The target is a DUF4296 domain-containing protein from Saprospiraceae.

Target sequence: MKNFYLFFLFFVIVISCNRDQKKVPIQEDMMVNVLTDLYFVEAYFESLSGNLKDSMIAVKKLEVLAKYGLTDSIFNEAGKYYSRNDKLMEQIENKVVEQVDKLIKVDSLKQKN

Starting nanobody, numbered sequentially rather than by an antibody scheme: QVQLVESGGGLVQAEGSLRLSCLVSGDISRILRLGWYRQAPGKQREFVARIHFFNIISYADSVRGRFTISKDNSKKTLYLQMGSLQPEDTAVYYCRLRSKRVYWGQGTQVTVSS

A model of the two together, with the target as the first chain:
């Protein structure tokens, strides 16, 4: 009976600690998804050049951000946050590469059919 | 498949300037990040500057305010403008490209004399 009460108190303490954590502009999993989508935007317009390419990418970037409820300002803040730490940014990029590889592999299998 | 060729290194006096170039060629698609690293004799290779495909730029503290990274997508070229050079900046400078894989250039020597 006492062990159950102590276990219950432990859960309450853990929840309280999460309240004090500094605000992250974009959570890591969402940042990975946003960057994955932006990676494909860059790839889609890869064959274009000049001002038209830049304009189309800028429009598509805003559409991607809006899909996640994000503004350009919040996204730039998040980019700076994650870019402060080389290891943290490398972790993000590794996850982006993994997601891109998975999505390309799925697309390749569909085209074989 | 991907090739990186650095150029623009050389001997320069302290407080001088150099611009490094990195020509990217081969089967290039889906670049995530471009950057410059350097290795002085007897030291580990260290980060200098990077630019992400979403255009966030980062610098090592030791070069912030003196070096400027840029890219020209039409020329497939990454640049490092180095100003206010000091003898401590003497190193082999390497271009690094991240796509699905990591690629390195051969390096270009920068020597700053006092």
């Amino acid at each position: 009976m006492k062990n159950f009460y102590l276990f219950f108190l432990f859960f309450v303490i853990v929840i309280s600690c999460n309240r004090d954590q500094k605000k992250v502009p974009i959570q890591e999993d969402m940042m990975v998804n946003v960057l994955t989508d932006l990676y494909f935007v860059e790839a889609y317009f890869e064959s274009l050049s000049g001002n038209l390419k830049d304009s189309m990418i800028a429009v598509k970037k805003l559409e991607v951000l809006a899909k996640y409820g994000l503004t350009d300002s919040i996204f730039n803040e998040a980019g700076k946050y994650y870019s402060r730490n080389d290891k943290l940014m490398e972790q993000i990029e590794n996850k982006v590469v993994e997601q891109v590889d998975k999505l390309i592999k799925v697309d390749s299998l569909k085209q074989k059919n | 498949q991907v090739q990186l060729v650095e150029s623009g290194g050389g001997l320069v006096q302290a407080e001088g300037s150099l611009r490094l170039s990195c020509l990217v060629s081969g089967d290039i698609s889906r670049i995530l990040r471009l950057g410059w690293y350097r290795q002085a004799p007897g030291k580990q290779r260290e980060f200098v500057a990077r630019i992400h495909f979403f255009n966030i730029i980062s610098y090592a503290d030791s070069v912030r305010g003196r070096f400027t990274i840029s890219k020209d997508n039409s020329k497939k070229t990454l640049y490092l403008q180095m100003g206010s050079l000091q003898p401590e900046d003497t190193a082999v400078y390497y271009c690094r490209l991240r796509s699905k894989r990591v690629y390195w250039g051969q390096g270009t020597q920068v020597t700053v004399s006092s």

All structures and outcomes here are computational predictions, and none has been measured in the laboratory.

## Variant 1: L32W and I56S

With L32W in CDR1 and I56S in CDR2, the nanobody is predicted to bind worse than the parent sequence, which is retained. The binder's Leu32 originally rests against target Tyr39, and its Ile56 against target Gly79. The variant cannot be placed reliably, so whether the bulky tryptophan or the small, polar serine is responsible remains open.

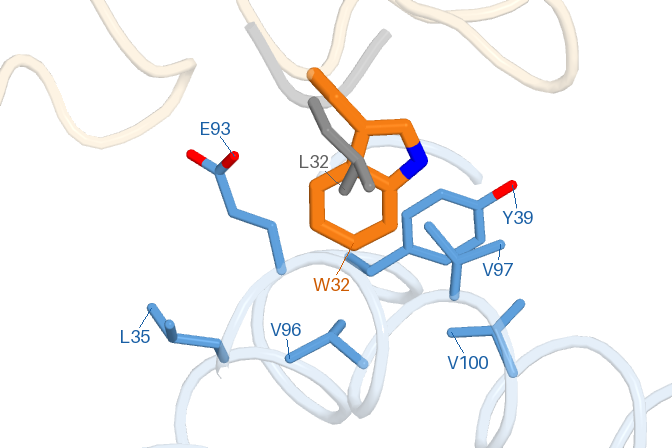
L32W near target Tyr39, Glu93 and Val96, with the old side chain in gray, the new one in orange and target residues in blue. Each close-up shows one of several predicted models, with close polar atoms joined by dashes; a bond that most other predictions lack is treated as absent in the text.

## Variant 2: I28V and H52F

Pairing I28V in CDR1 with H52F in CDR2 leaves predicted binding about the same, and neither is adopted. Binder Ile28 only grazes target Glu46, and valine makes no lasting contact. Phe52 keeps the histidine's contact with target Met89 and adds Leu35 and Glu93, but binder Phe54 loses target Leu35 and Phe75 while gaining Leu38. Packing seems to be redistributed more than increased.

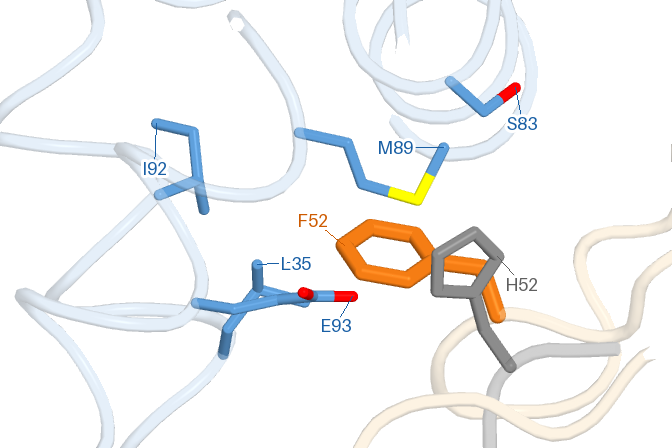
H52F beside target Leu35, Met89 and Glu93.

## Variant 3: H52L and R98F

The combination of H52L and the CDR3 mutation R98F is predicted to bind worse and is discarded. In the parent sequence, His52 lies against target Met89, while Arg98 forms a salt bridge with target Glu90 and a hydrogen bond to Asn94. Phenylalanine can make neither bond, a plausible cost, although the variant's placement is too uncertain to confirm it.

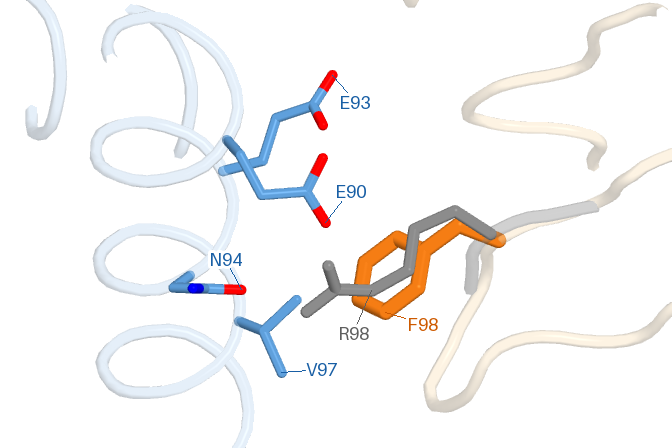
R98F, superimposed on the parent's pose, near target Glu90, Glu93 and Asn94.

## Variant 4: R98Y and K100R

Two CDR3 mutations, R98Y and K100R, give a variant predicted to bind worse, so the parent sequence stands. Arginine preserves the charge with which binder Lys100 pairs with target Asp101, whereas tyrosine removes the charge facing target Glu90. That makes R98Y the likelier cause, but no dependable binding geometry emerges to test the inference.

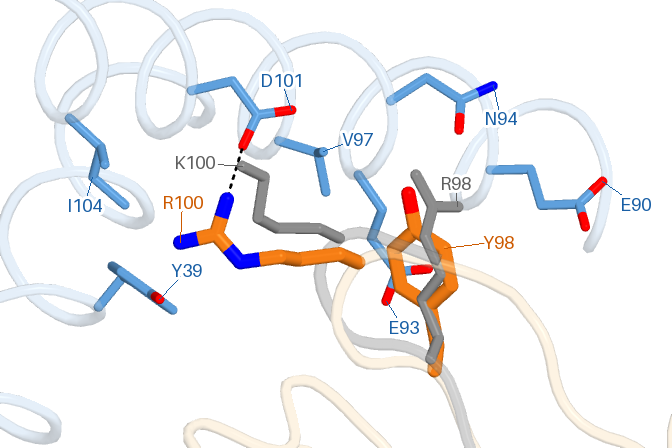
R98Y and K100R near target Glu90, Asn94 and Asp101.

## Variant 5: L32N and I56T

A variant carrying L32N and I56T is predicted to bind worse and is dropped. Polar side chains replace the hydrophobic ones that met target Tyr39 and Gly79. The new contacts cannot be determined, but one or both sites may need a nonpolar partner.

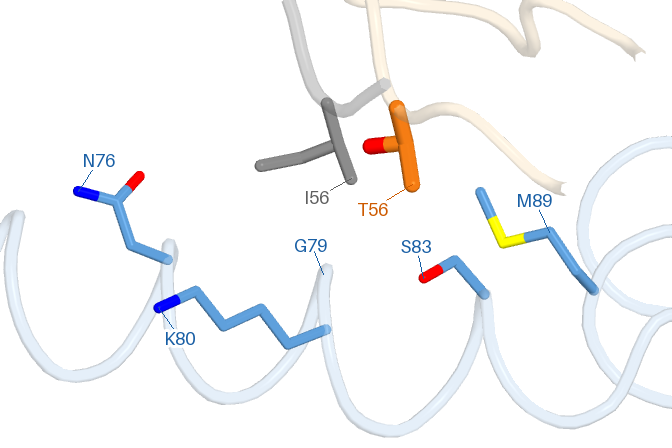
I56T near target Gly79, Lys80 and Ser83.

## Variant 6: L32I and H52R

L32I together with H52R is predicted to bind worse, and both are rejected. Isoleucine moves the side-chain branch closer to the backbone at the contact with target Tyr39, while arginine brings a long, charged group to the site beside target Met89. Either could fit poorly, and the unresolved pose does not distinguish them.

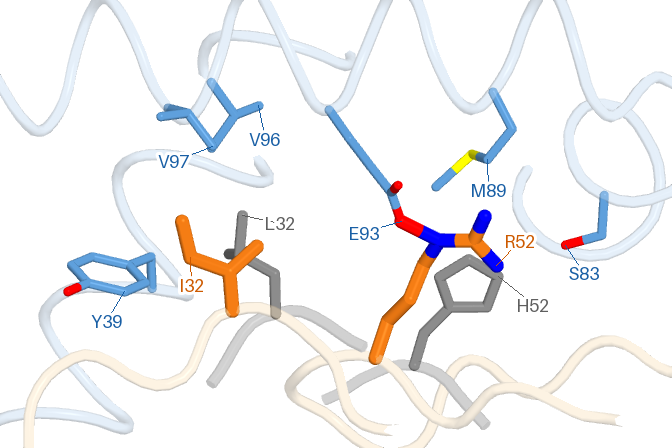
L32I and H52R near target Tyr39, Met89 and Glu93.

## Variant 7: F54V

The single CDR2 mutation F54V is predicted to bind better and enters the parent sequence. Phenylalanine contacts target Leu35, Phe75 and Met89; valine keeps the first two and exchanges Met89 for Leu38. Binder His52 now reaches target Leu35 as well. A smaller hydrophobic side chain may let the loop settle more closely against these helices.

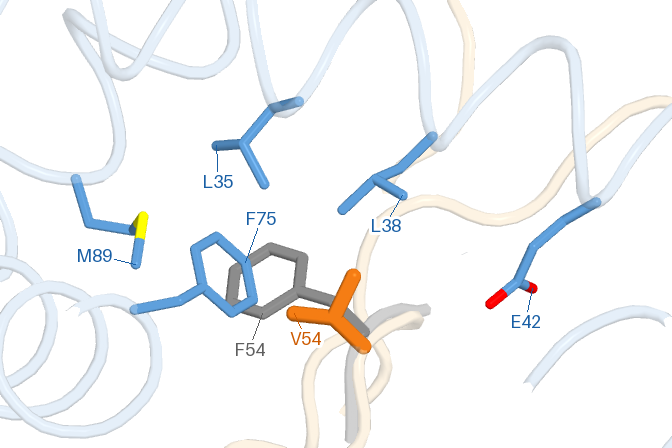
F54V among target Leu35, Leu38, Phe75 and Met89.

## Variant 8: F53P

With F53P in CDR2, the nanobody is predicted to bind worse, and the parent sequence is kept. Proline retains the ring's contacts with target Leu38, Tyr39 and Glu42 but loses Leu35, and the binder shifts. Its Arg33 parts from target Asp86 and its His52 loses a hydrogen bond to target Glu93. New bonds, from binder Arg30 to target Asp101 and the Val54 backbone to target Glu42, apparently do not compensate in this background.

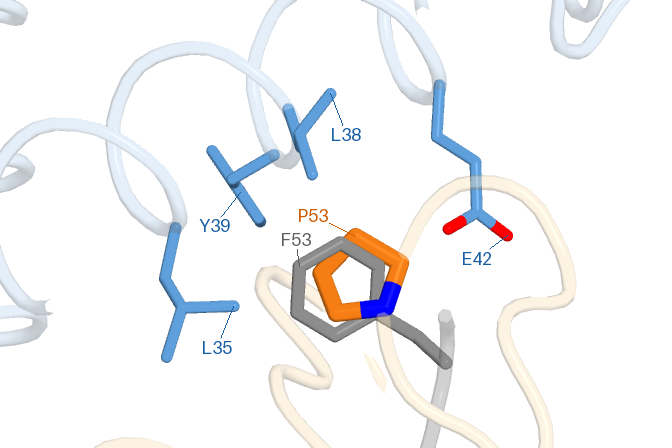
F53P facing target Leu35, Leu38, Tyr39 and Glu42.

## Variant 9: F53M and R96D

F53M combined with R96D in CDR3 is predicted to bind worse and goes no further. Methionine holds target Leu35 and Tyr39 but gives up Leu38 and Glu42. Aspartate abolishes the salt bridge from binder Arg96 to target Glu90 and brings negative charge toward an acidic surface. Both losses may contribute.

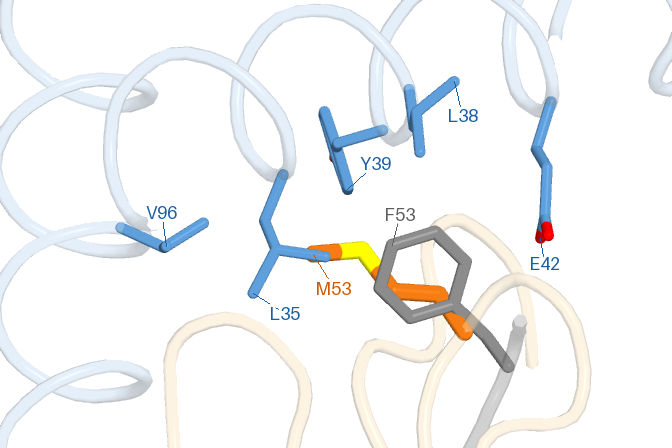
F53M near target Leu35, Leu38, Tyr39 and Glu42.

## Variant 10: R50K and R98K

Although R50K in CDR2 and R98K both conserve charge, the variant is predicted to bind worse and is set aside. Binder Lys50 maintains the salt bridge with target Asp86 and the hydrogen bond to the target's Ser83 backbone. Lys98 still meets target Glu93 and Asn94 but no longer pairs with Glu90. Arginine's longer reach and broader charged group may matter here.

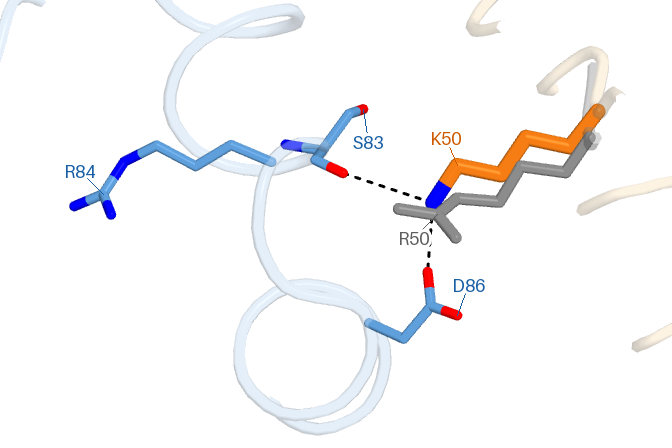
R50K beside target Ser83, Arg84 and Asp86.

## Variant 11: I56F

I56F alone is predicted to bind better and is carried forward. Where isoleucine rests only on target Gly79, phenylalanine also reaches Met31 and Phe75. Glycine leaves the helix surface open, and a flat ring probably covers it while extending to the hydrophobic residues nearby.

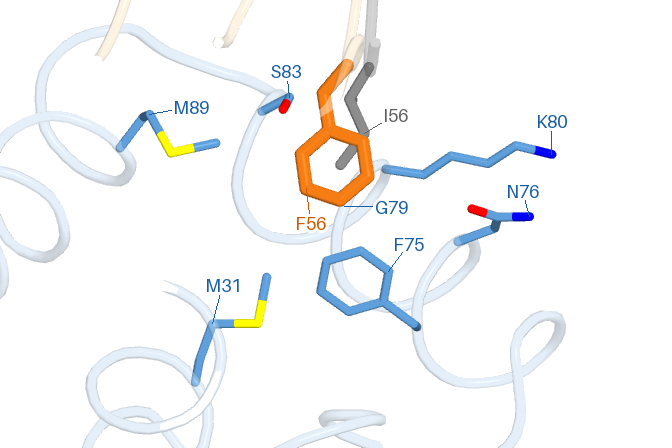
I56F near target Met31, Phe75 and Gly79.

## Variant 12: R30F and R98H

Introducing R30F in CDR1 with R98H yields a variant predicted to bind worse, which is not retained. Binder Phe30 lies against target Tyr39 just as arginine does. The shorter His98 loses the hydrogen bond to target Asn94 and only brushes Glu93. Bonds from binder Arg33 and Tyr37 to target Asp86 also disappear, suggesting a wider loosening of the polar contacts.

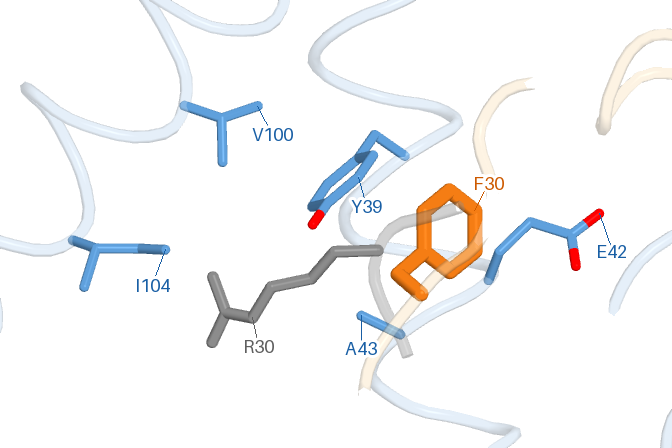
R30F near target Tyr39, Glu42 and Ala43.

## Variant 13: R33A and F53P

The CDR1 mutation R33A, paired with F53P, is predicted to bind better, and both join the parent sequence. Alanine gives up the salt bridges with target Asp86 and Glu93, and proline again contacts target Leu38, Tyr39 and Glu42. Binder Arg30, Leu32 and Tyr37 gain packing against target Ile104, Val96 and Asp86, respectively, while binder Val54 leaves target Leu35 and Phe75.

Since F53P alone was unfavorable, removing the long arginine may make room for the arrangement that proline prefers. However, R33A is never tested alone, and Phe56 is now present too.

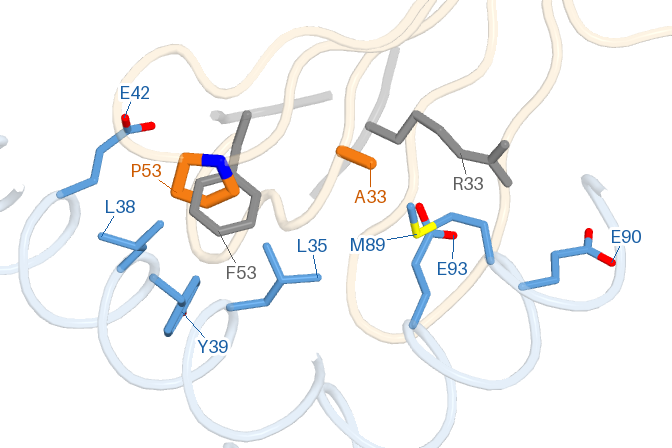
R33A and F53P near target Leu38, Tyr39, Glu42 and Glu93.

## Variant 14: S99A

The CDR3 mutation S99A is predicted to bind about as well as the parent sequence and is not taken up. Serine and alanine both make only marginal contact with target Val97, so the hydroxyl appears to contribute little.

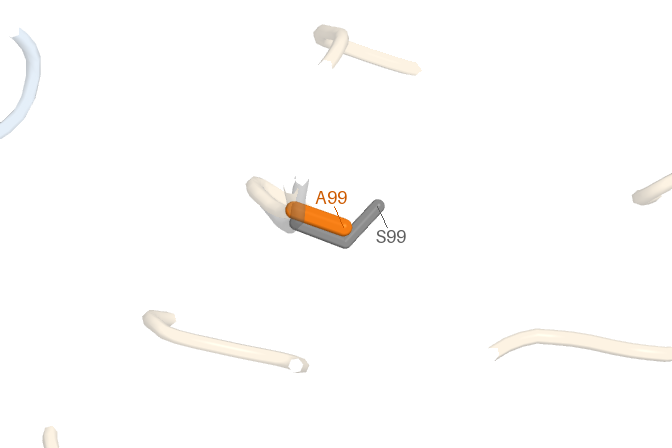
S99A, with no target residue near enough to be drawn.

## Variant 15: L32D and Y59R

With L32D and the CDR2 mutation Y59R, the nanobody is predicted to bind worse, leaving the parent sequence unchanged. Binder Leu32 now sits against target Glu93 and Val96, but aspartate leaves both for Tyr39, perhaps repelled by the glutamate. Arg59 loses the tyrosine's faint contact with target Ser83, and the salt bridge between binder Lys100 and target Asp101 breaks.

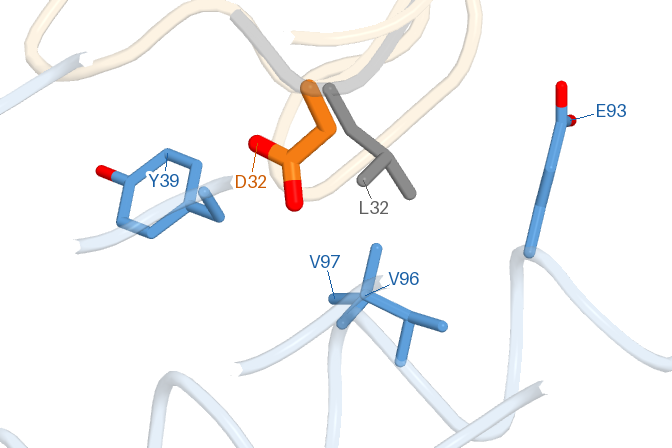
L32D near target Tyr39, Glu93 and Val96.

## Variant 16: S58L and S99A

S58L in CDR2, accompanied by S99A, is predicted to bind better, and the pair is kept. Binder Ser58 scarcely reaches target Gly79 and Ser83, whereas leucine packs against Tyr82, Ser83 and Met89. Binder Phe56 also gains target Ala78 and Met89. Ala99 remains peripheral and was neutral alone, so the gain most likely comes from leucine extending the hydrophobic interface.

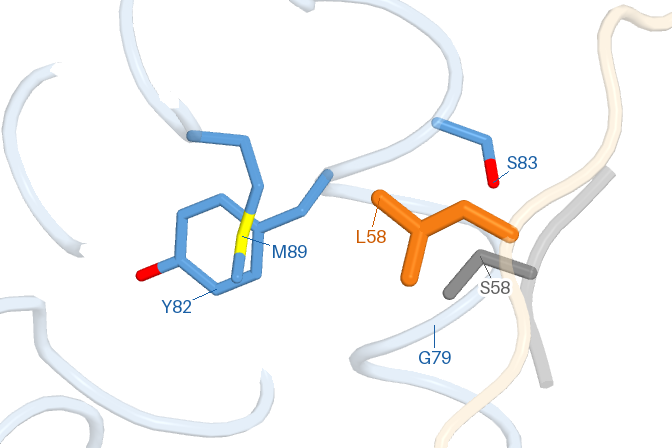
S58L beside target Tyr82, Ser83 and Met89.

## Variant 17: F56Y and L58Q

Predicted binding is essentially unchanged by F56Y with L58Q, and the parent sequence stays. Binder Tyr56 adds hydrogen bonds to the backbone of target Phe75 and Gly79 but loses Ala78 and Met89. Gln58 trades the leucine's contacts for target Gly79. The new bonds may offset the lost packing.

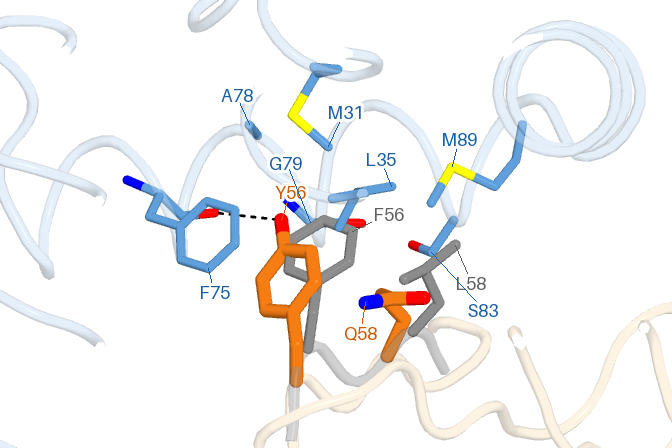
F56Y and L58Q near target Phe75, Gly79, Ser83 and Met89.

## Variant 18: A33G and K100Y

A variant with A33G and K100Y is predicted to bind comparably, and neither mutation is adopted. Glycine, like alanine, only skims target Glu93. Binder Lys100 has no salt bridge in this parent sequence, and tyrosine merely grazes target Val97 and Asp101, so little seems to be at stake at either position.

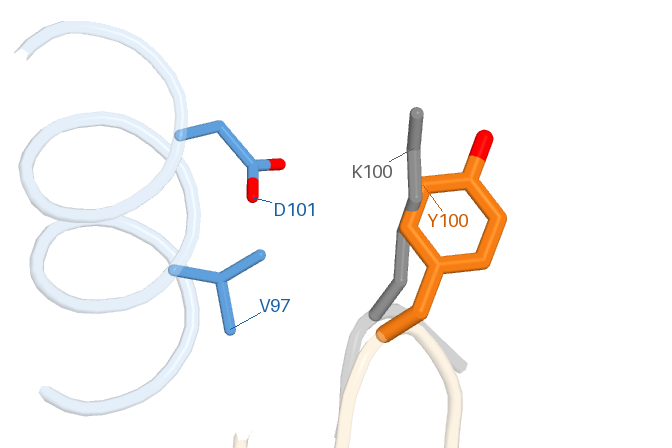
K100Y near target Val97 and Asp101.

## The final design and the target's preferences

The best design is variant 16, carrying R33A, F53P, F54V, I56F, S58L and S99A. It is predicted to bind far better than the starting nanobody, with a confidently modelled interface.

Final sequence: QVQLVESGGGLVQAEGSLRLSCLVSGDISRILALGWYRQAPGKQREFVARIHPVNFILYADSVRGRFTISKDNSKKTLYLQMGSLQPEDTAVYYCRLRAKRVYWGQGTQVTVSS

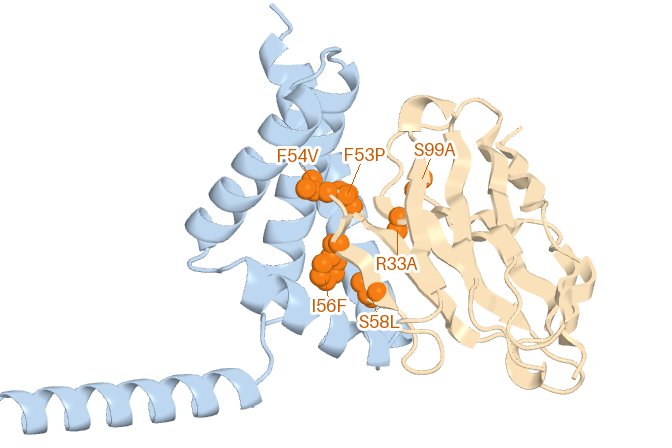
The final complex, with the target in pale blue, the binder in pale orange and the mutated side chains as orange spheres.

The predictions favor a hydrophobic CDR2 fitted to the target's helices. Binder position 54 suits a compact valine, which ends up among target Leu38, Val41, Ile57 and Lys61. Position 56 suits an aromatic ring over target Met31, Leu35, Phe75 and Gly79, and position 58 a leucine against target Tyr82 and Met89, although tyrosine and glutamine together serve about as well. Proline at 53, facing target Leu38, Tyr39 and Glu42, is favored only in a background with a small residue at 33.

Around this core, the modelled interface answers the target's acidic residues with positive charge. Binder Arg30 pairs with target Asp101, Arg50 with Asp86 and Glu93, Arg96 with Glu90 and Glu93, and framework Lys71 with Glu42. Binder His52 and Arg98 hydrogen-bond to target Glu93 and Asn94, respectively, while framework Tyr37 and Phe47 lie against target Asp86.

The predictions argue against acidic residues facing the target's Glu90 and Glu93, small polar residues at binder position 56, and replacing binder Leu32 or Arg98, though each caution rests on paired mutations. Binder positions 99 and 100 appear tolerant in this arrangement and offer little to gain.